# Side-chain changes in a minibinder against a bacterial N-acetyltransferase domain-containing protein

The target is a bacterial N-acetyltransferase domain-containing protein.

Target sequence: MILETERLILRPWELTDAEYLFQYASHPAVGPIAGWSPHTSVKNSREIIENILSAPETYAVVLKELSHPVGSIGLKIGSASNKGIPDTEGEIGYWIGAPFWGQGLIPEASRKIMQHGFEDLGLQRLWCGYFDGNIKSKRVQEKCGFTYHHTANNVSCAIEGLLRTEHITCITRQEWERSH

Starting binder sequence: MKLKDLSKDQKLELWVILFNKRYKEFLEENGISLDEDDWSEEDRKLFEKFFKEFDEFMDKLFS

Here is the predicted structure of the unmutated complex.
């Protein structure tokens, strides 16, 4: 599936993206804030494309101006999410390389993925979360219409041995339809 | 204990904690909106400078 916005192409990750993936995902501002370890090499990034980013509904965020990936966004439907949601619901996750902050690109990508999840996939609710202190992601979720649902404590993340507090937000299909 | 002796994961967690605090302070000190859609070109240049300086500071801190 290929989705398009004003500035972005959302497409499946390709193995040839590995160098750009490593360029951005190796920085601590990107992964660690979202709970995963920085990528360690182009080879590591290629393996992550093959094994993780190949999942259904997982997209490279391609900036049209540069014609290469600058981030990632996706939907984890039902059991693909670790939040115990039914198969009629999805969890949105995203990141963008630090040089591209301040341009509204993640809200733009998020609105397209939300439209896809509700209108094309027929999902009934979308979930998102942000770790405590991540005010940038909190604001993105608010701008996209997500509202606070609950806080989870002692959440395991991909950084081994670290537990965090995660604030969970959601938006229902009915809420989406009222504002669109 | 010296900061250079922290494990890789401890260094990453400290990086995140300090960044979250400093980013919030950066926005407040410069009157910059939390909404990145509202950032001017000058706001983006200030952020680029802040980010580079923060990153250099953290590298020095762990050296």
């Amino acid at each position: 599936m290929i989705l398009e916005t004003e500035r972005l192409i959302l497409r499946p990750w390709e193995l040839t993206d590995a160098e750009y993936l490593f360029q951005y995902a190796s920085h601590p501002a990107v992964g660690p804030i979202a709970g995963w370890s920085p990528h360690t090499s182009v080879k590591n990034s290629r393996e992550i494309i093959e094994n993780i980013l190949s999942a259904p509904e997982t997209y490279a965020v391609v900036l049209k101006e540069l014609s290469h990936p600058v981030g990632s966004i996706g939907l984890k439907i039902g059991s693909a999410s670790n939040k115990g949601i039914p198969d009629t619901e999805g969890e949105i996750g995203y990141w963008i390389g630090a040089p591209f902050w301040g341009q509204g690109l993640i809200p733009e990508a998020s609105r397209k993925i939300m439209q896809h999840g509700f209108e094309d996939l027929g999902l009934q609710r979308l979930w998102c979360g942000y770790f405590d202190g991540n005010i940038k992601s909190k604001r993105v979720q608010e701008k996209c219409g997500f509202t606070y649902h609950h806080t989870a404590n002692n959440v395991s993340c991909a950084i081994e041995g670290l537990l965090r507090t995660e604030h969970i937000t959601c938006i229902t299909r009915q809420e989406w339809e009222r504002s669109h | 204990m010296k900061l250079k002796d922290l494990s890789k994961d401890q260094k990453l967690e400290l990086w995140v904690i300090l960044f979250n605090k400093r980013y919030k302070e950066f926005l407040e000190e410069n009157g910059i909106s939390l909404d990145e859609d509202d950032w001017s070109e000058e706001d983006r240049k200030l952020f680029e400078k802040f980010f580079k300086e923060f990153d250099e500071f953290m590298d020095k801190l762990f050296s």

All structures and changes in binding described here are computational predictions rather than experimental observations.

## 1. Val16→Leu and Phe51→Tyr

With Val16→Leu and Phe51→Tyr, the binder ranks far lower than the starting design, which remains the reference. In the reference, Val16 in binder helix 1 rests against target Pro32 and Ile33, while Phe51 in helix 2 meets target His27, Ala29 and Ala98. The variant has no reliably predicted binding position. A longer side chain or an added hydroxyl may fit these largely nonpolar sites poorly, but their effects cannot be separated.

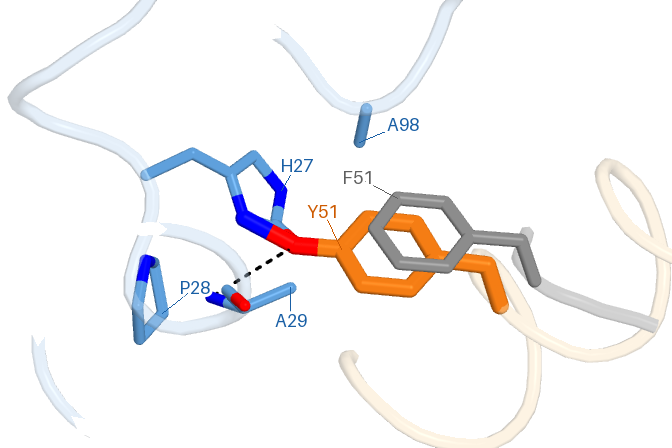
Binder Phe51→Tyr near target His27, Pro28, Ala29 and Ala98, with the old side chain gray, the new one orange and target residues blue. In every panel, a dashed line is a polar contact in that particular model; the description keeps to bonds found in a majority of the models.

## 2. Val16→Gly and Lys24→Met

Val16→Gly and Lys24→Met, both in helix 1, sharply decrease predicted affinity, and neither is kept. The complex can no longer be modelled with confidence. Glycine removes the side chain that covered target Pro32 and Ile33 and tends to destabilize helices. Replacing Lys24, which lay against target Ile135, may also contribute.

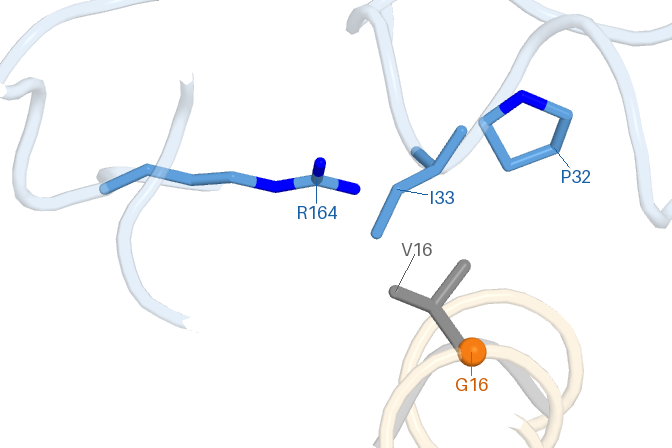
Binder Val16→Gly near target Pro32, Ile33 and Arg164.

## 3. Asp9→Asn

The Asp9→Asn variant ranks higher and becomes the reference. In helix 1, Asn9 keeps the aspartate's contact with target Ile159 and adds a hydrogen bond to the backbone of target Glu160, although binder Phe19 loses touch with target Ile33. A neutral side chain able to donate a hydrogen bond probably suits this loop better than a carboxylate near an acidic residue.

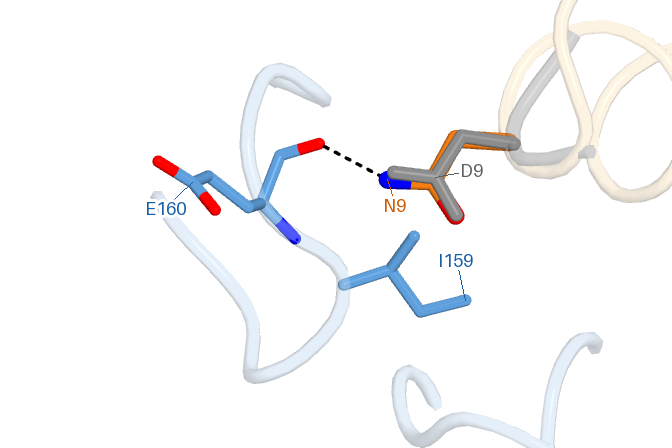
Binder Asp9→Asn beside target Ile159 and Glu160.

## 4. Asn9→Ser

Asn9→Ser leaves predicted affinity essentially unchanged, so Asn9 stays. Serine gives up the contact with target Ile159 but retains the hydrogen bond to the Glu160 backbone. This suggests that neutral, polar character matters more here than side-chain length.

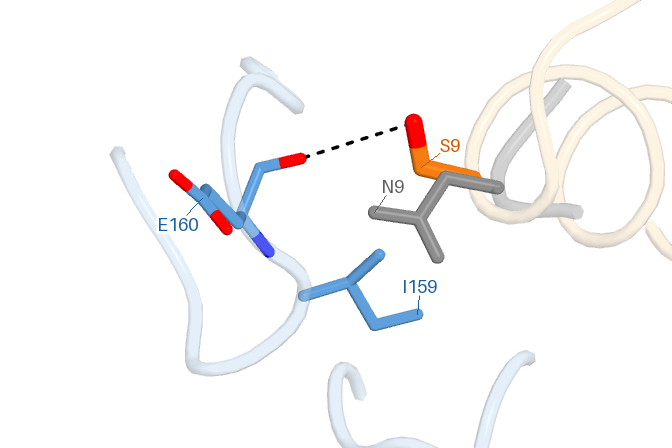
Binder Asn9→Ser beside target Ile159 and Glu160.

## 5. Glu13→Lys

The charge reversal Glu13→Lys in helix 1 scores level with the reference and is not adopted. Lysine still lies against target Leu162, but the salt bridge to target Arg164 is gone. Elsewhere, binder Phe19, Tyr23 and Asp55 gain contacts with target Ile33, Trp101 and His27, respectively. Either the salt bridge contributes little or these gains offset its loss.

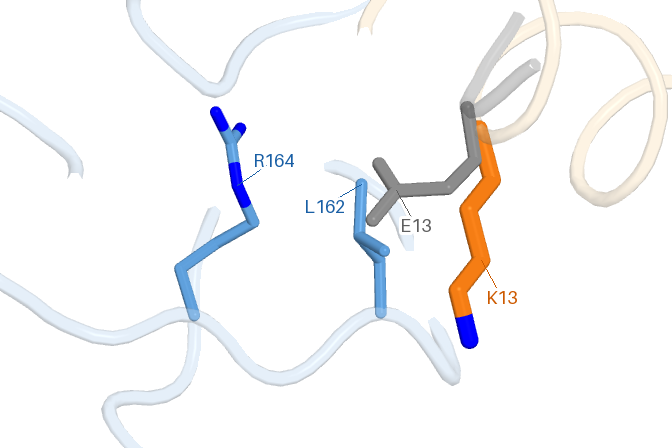
Binder Glu13→Lys beside target Leu162 and Arg164.

## 6. Phe47→Val

Phe47→Val in helix 2 yields a poorer predicted binder, and Phe47 is retained. The phenyl ring lay against target Trp101, whereas valine makes no lasting contact with the target. Binder Leu34 also parts from target Ile135 and Arg139. Binder Phe19 regains target Ile33 and Asp35 pairs with target Lys143, apparently without compensating. Reaching Trp101 from this position seems to require a large nonpolar side chain.

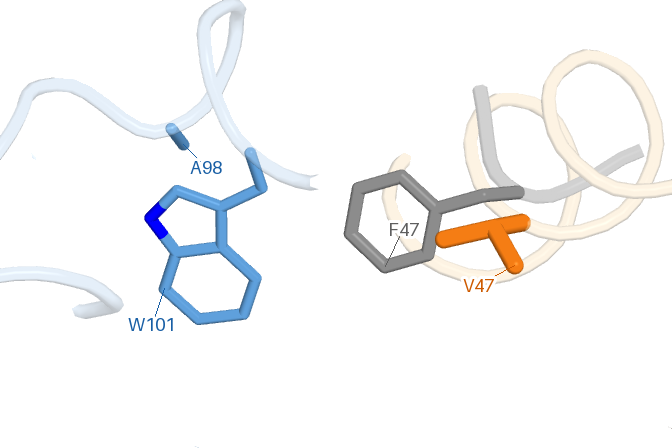
Binder Phe47→Val near target Ala98 and Trp101.

## 7. Glu36→Asp and Asp37→Glu

Together, Glu36→Asp and Asp37→Glu in the loop between the binder's helices increase predicted affinity, and both enter the reference. The salt bridges persist, from position 36 to target Lys136 and from position 37 to target Lys143. The shorter Asp36 keeps the hydrogen bond to the target Gly102 backbone, adds one to the Gly104 backbone, and bonds through its own main chain to that of Gln103.

Binder Asp35 also pairs with target Lys143, while Phe19 and Tyr23 reach target Ile33 and Trp101, respectively. Exchanging side-chain lengths without altering charge may seat the loop more closely, though neither change is tested alone.

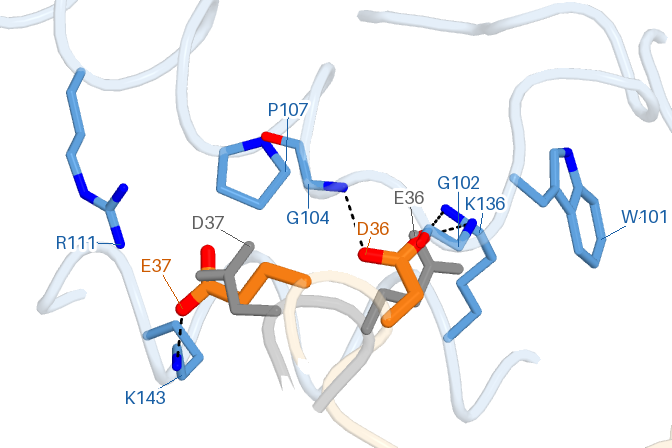
Binder Glu36→Asp and Asp37→Glu with target Trp101, Gly102, Gly104, Pro107, Arg111, Lys136 and Lys143.

## 8. Val16→Ala, Tyr23→Phe, Asp35→Ser and Phe51→Val

The combination of Val16→Ala, Tyr23→Phe, Asp35→Ser and Phe51→Val is far inferior by the score and is discarded. No dependable bound arrangement emerges. Serine lacks the charge with which Asp35 paired with target Arg139 and Lys143. Alanine and valine offer less nonpolar surface at positions 16 and 51, and position 23 loses its hydroxyl near target Trp101 and Ile135. Any of these losses could contribute.

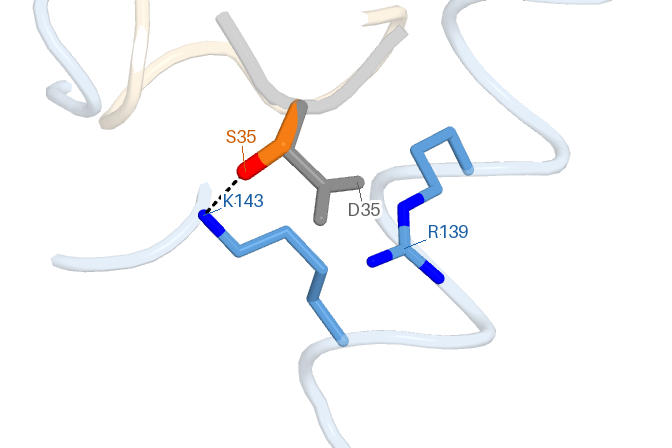
Binder Asp35→Ser near target Arg139 and Lys143.

## 9. Phe19→Tyr, Asn20→Thr, Tyr23→Leu and Phe47→Arg

Predicted affinity decreases steeply with Phe19→Tyr, Asn20→Thr, Tyr23→Leu and Phe47→Arg, so the reference stands. The original rings at positions 19, 23 and 47 all touched target Trp101, and none of their replacements does. Tyr19 shifts to target Ala29, Leu23 disengages, and Arg47 meets target Pro99 and hydrogen-bonds to the Ala98 backbone.

Thr20 keeps the asparagine's contact with target Gly133 and adds Ile33, and binder Phe51 now reaches Trp101, but binder Asp35 loses its salt bridge to target Lys143. Dismantling the aromatic cluster around Trp101 is a plausible cause of the decline, although no change is isolated.

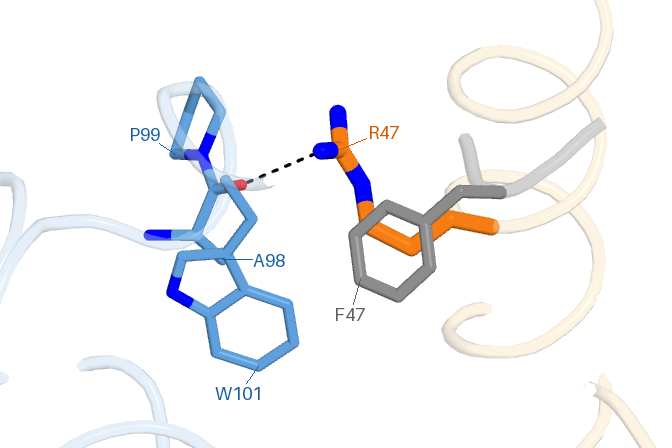
Binder Phe47→Arg near target Ala98, Pro99 and Trp101.

## 10. Leu12→Ile, Asn20→Asp, Asp35→Pro and Asp55→Glu

A variant carrying Leu12→Ile, Asn20→Asp, Asp35→Pro and Asp55→Glu scores far below the reference and is set aside. Its placement on the target is uncertain. In the reference, Leu12 in helix 1 touches target Pro32 and Pro38, Asn20 meets target Gly133, and Asp55 in helix 2 hydrogen-bonds to target His27. Altered shape or charge could disturb any of these, while proline both removes the Asp35 salt bridges and constrains the loop.

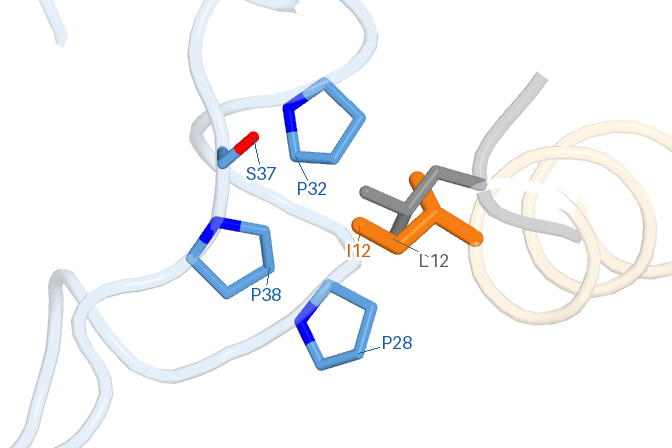
Binder Leu12→Ile near target Pro28, Pro32, Ser37 and Pro38.

## 11. Ser7→Pro, Trp15→Tyr, Leu34→Ile and Phe51→Leu

With Ser7→Pro, Trp15→Tyr, Leu34→Ile and Phe51→Leu, the design is a better predicted binder, and the whole set is carried forward. Position 7, in the loop before helix 1, has no persistent target contact before or after. Tyr15 in helix 1 keeps target Pro28 and Ala29 but releases His27, while Leu51 keeps only His27. In the central loop, Ile34 adds target Lys136 to the leucine's partners, Ile135 and Arg139.

Binder Phe19 moves from target Ile33 to Ala29, Phe47 gains target Ala98, and Trp39 forms a main-chain hydrogen bond with target Gly102. Binder Asp35 loses its salt bridge to target Lys143, and Asp36 draws away from Gly102. Smaller side chains at 15 and 51 may let neighbouring rings settle against the target, but the gain belongs to the group.

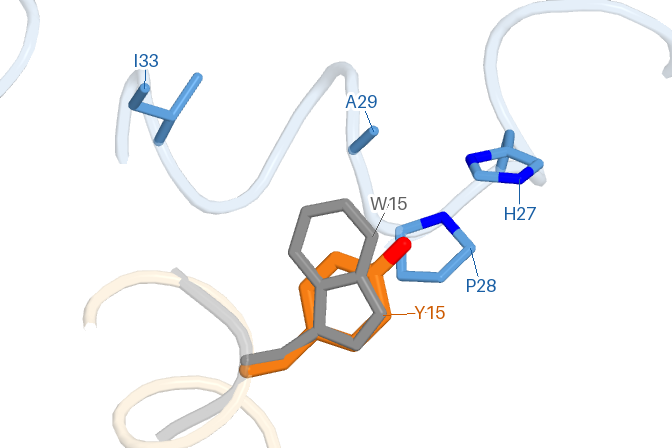
Binder Trp15→Tyr near target His27, Pro28, Ala29 and Ile33.

## 12. Ile34→Phe

Ile34→Phe ranks about even with the reference, which keeps Ile34. The ring still touches target Ile135 and Arg139 but no longer Lys136. This site appears to accept either an aliphatic or an aromatic side chain, with no benefit from extra bulk.

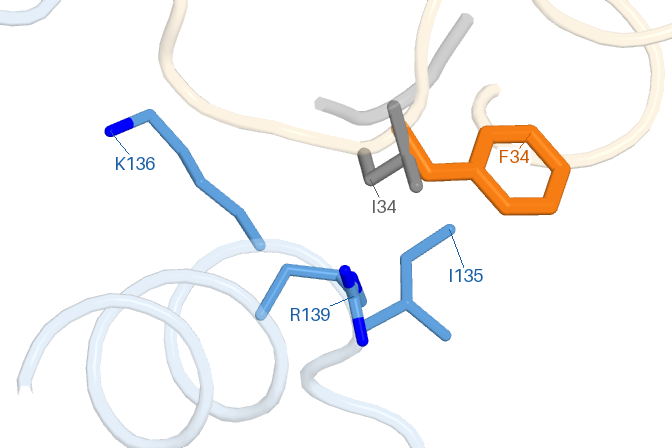
Binder Ile34→Phe beside target Ile135, Lys136 and Arg139.

## 13. Asp38→Asn

Predicted affinity holds steady with Asp38→Asn, and the change is not taken up. Both residues at this loop position hydrogen-bond to target Gly102 through backbone atoms alone, which probably explains why removing the charge matters little.

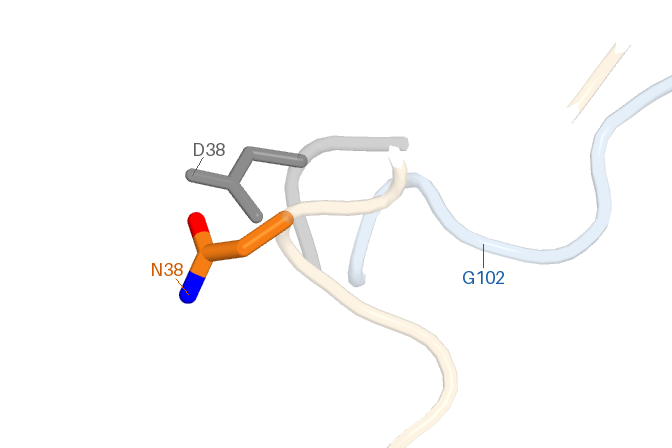
Binder Asp38→Asn beside target Gly102.

## 14. Tyr15→His, Tyr23→His, Lys24→Glu and Asp35→Arg

Tyr15→His, Tyr23→His, Lys24→Glu and Asp35→Arg produce a much poorer predicted binder, leaving the reference in place. The prediction does not settle on a credible complex. Arginine puts a positive charge where Asp35 faced target Arg139 and Lys143, making repulsion likely. The histidines also present smaller, more polar rings to target Pro28, Ala29 and Trp101, and Glu24 reverses the charge beside target Ile135. The individual effects remain unresolved.

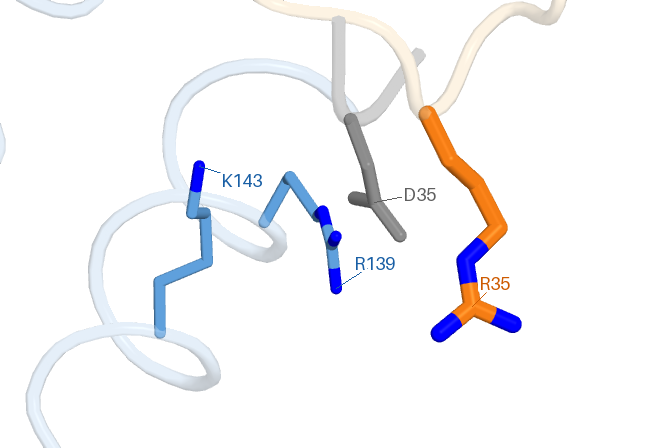
Binder Asp35→Arg near target Arg139 and Lys143.

## 15. Glu13→Asp, Val16→Ile, Asp38→Ser and Leu51→Lys

The design with Glu13→Asp, Val16→Ile, Asp38→Ser and Leu51→Lys ranks lower and is not kept. Asp13 retains target Leu162 but loses the Arg164 salt bridge, a loss that was tolerated in round 5. Ile16 preserves the valine's contacts and also touches Arg164, while Lys51 trades target His27 for Ala98.

Ser38 comes away from the target, and binder Trp39 also loses its main-chain bond to target Gly102. Binder Glu37 gains a salt bridge to target Arg111, yet the loosened backbone pairing or the new charge at position 51 may outweigh it.

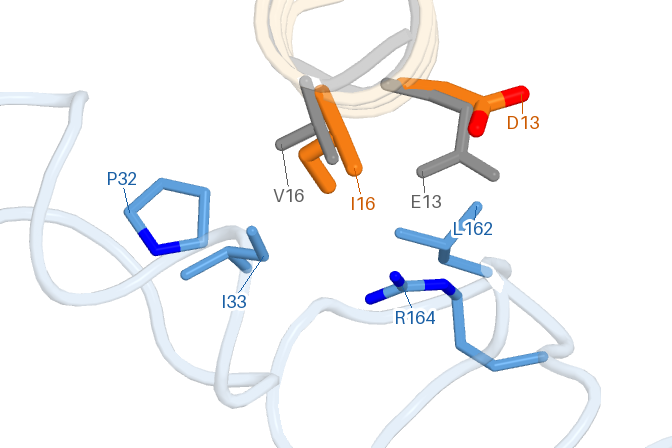
Binder Val16→Ile and Glu13→Asp with target Pro32, Ile33, Leu162 and Arg164.

## 16. Ile34→Val, Asp35→Tyr, Asp36→Ser and Leu51→Ile

Ile34→Val, Asp35→Tyr, Asp36→Ser and Leu51→Ile give a variant that scores below the reference, and none is retained. Val34 reaches only target Ile135. Tyr35 lies against target Arg139, without the aspartate's salt bridge or its contacts with Lys143. Ser36 loses what was already a marginal contact with target Gly102, while Ile51 still meets target His27. Despite a new main-chain bond between binder Glu37 and target Gly104, the loop probably suffers from having less charge and less nonpolar contact.

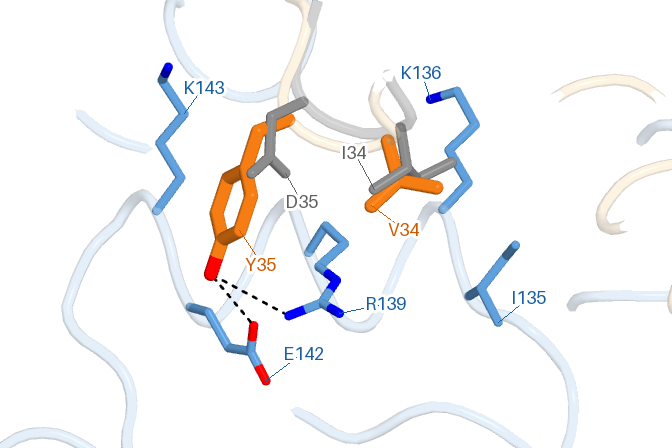
Binder Asp35→Tyr and Ile34→Val with target Ile135, Lys136, Arg139, Glu142 and Lys143.

## Final design and target preferences

The best design is that of round 11, which ranks far higher than the start and has a confidently predicted interface. It carries Ser7→Pro, Asp9→Asn, Trp15→Tyr, Leu34→Ile, Glu36→Asp, Asp37→Glu and Phe51→Leu.

Final binder sequence: MKLKDLPKNQKLELYVILFNKRYKEFLEENGISIDDEDWSEEDRKLFEKFLKEFDEFMDKLFS

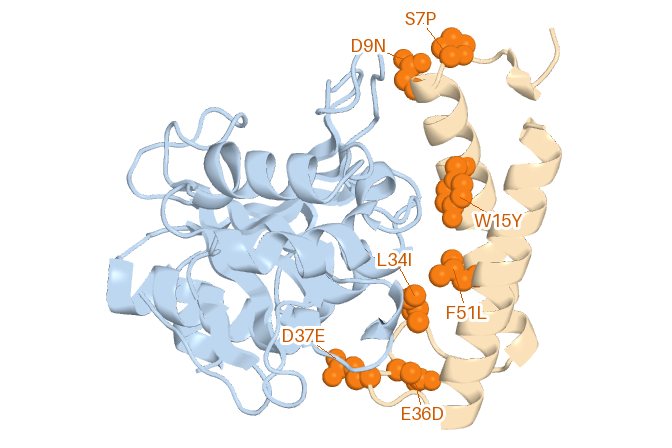
The final complex, with the target pale blue, the binder pale orange and side chains that differ from the start shown as orange spheres.

The predictions favor an aromatic cluster around target Trp101, supplied by binder Phe19, Tyr23, Trp39 and Phe47. Along the neighbouring surface, they favor nonpolar contact from Leu12 to target Pro38, Tyr15 to Pro28 and Ala29, Val16 to Pro32 and Ile33, and Leu51 to His27. At position 9, a neutral hydrogen-bonding residue, asparagine or serine, is preferred to aspartate beside target Glu160.

In the binder's loop, the predictions favor isoleucine or phenylalanine at 34 against target Ile135, and acidic residues at 35 and 37 facing target Arg139 and Lys143. The main chain at 38 and 39 is best kept paired with target Gly102. The charges at 13 and 38 appear individually dispensable.

The clearest change to avoid is shrinking Phe47 to valine. Every design that replaces Val16, Tyr23 or Asp35 also ranks lower, though always with other changes present, so the case for preserving these residues is suggestive rather than isolated.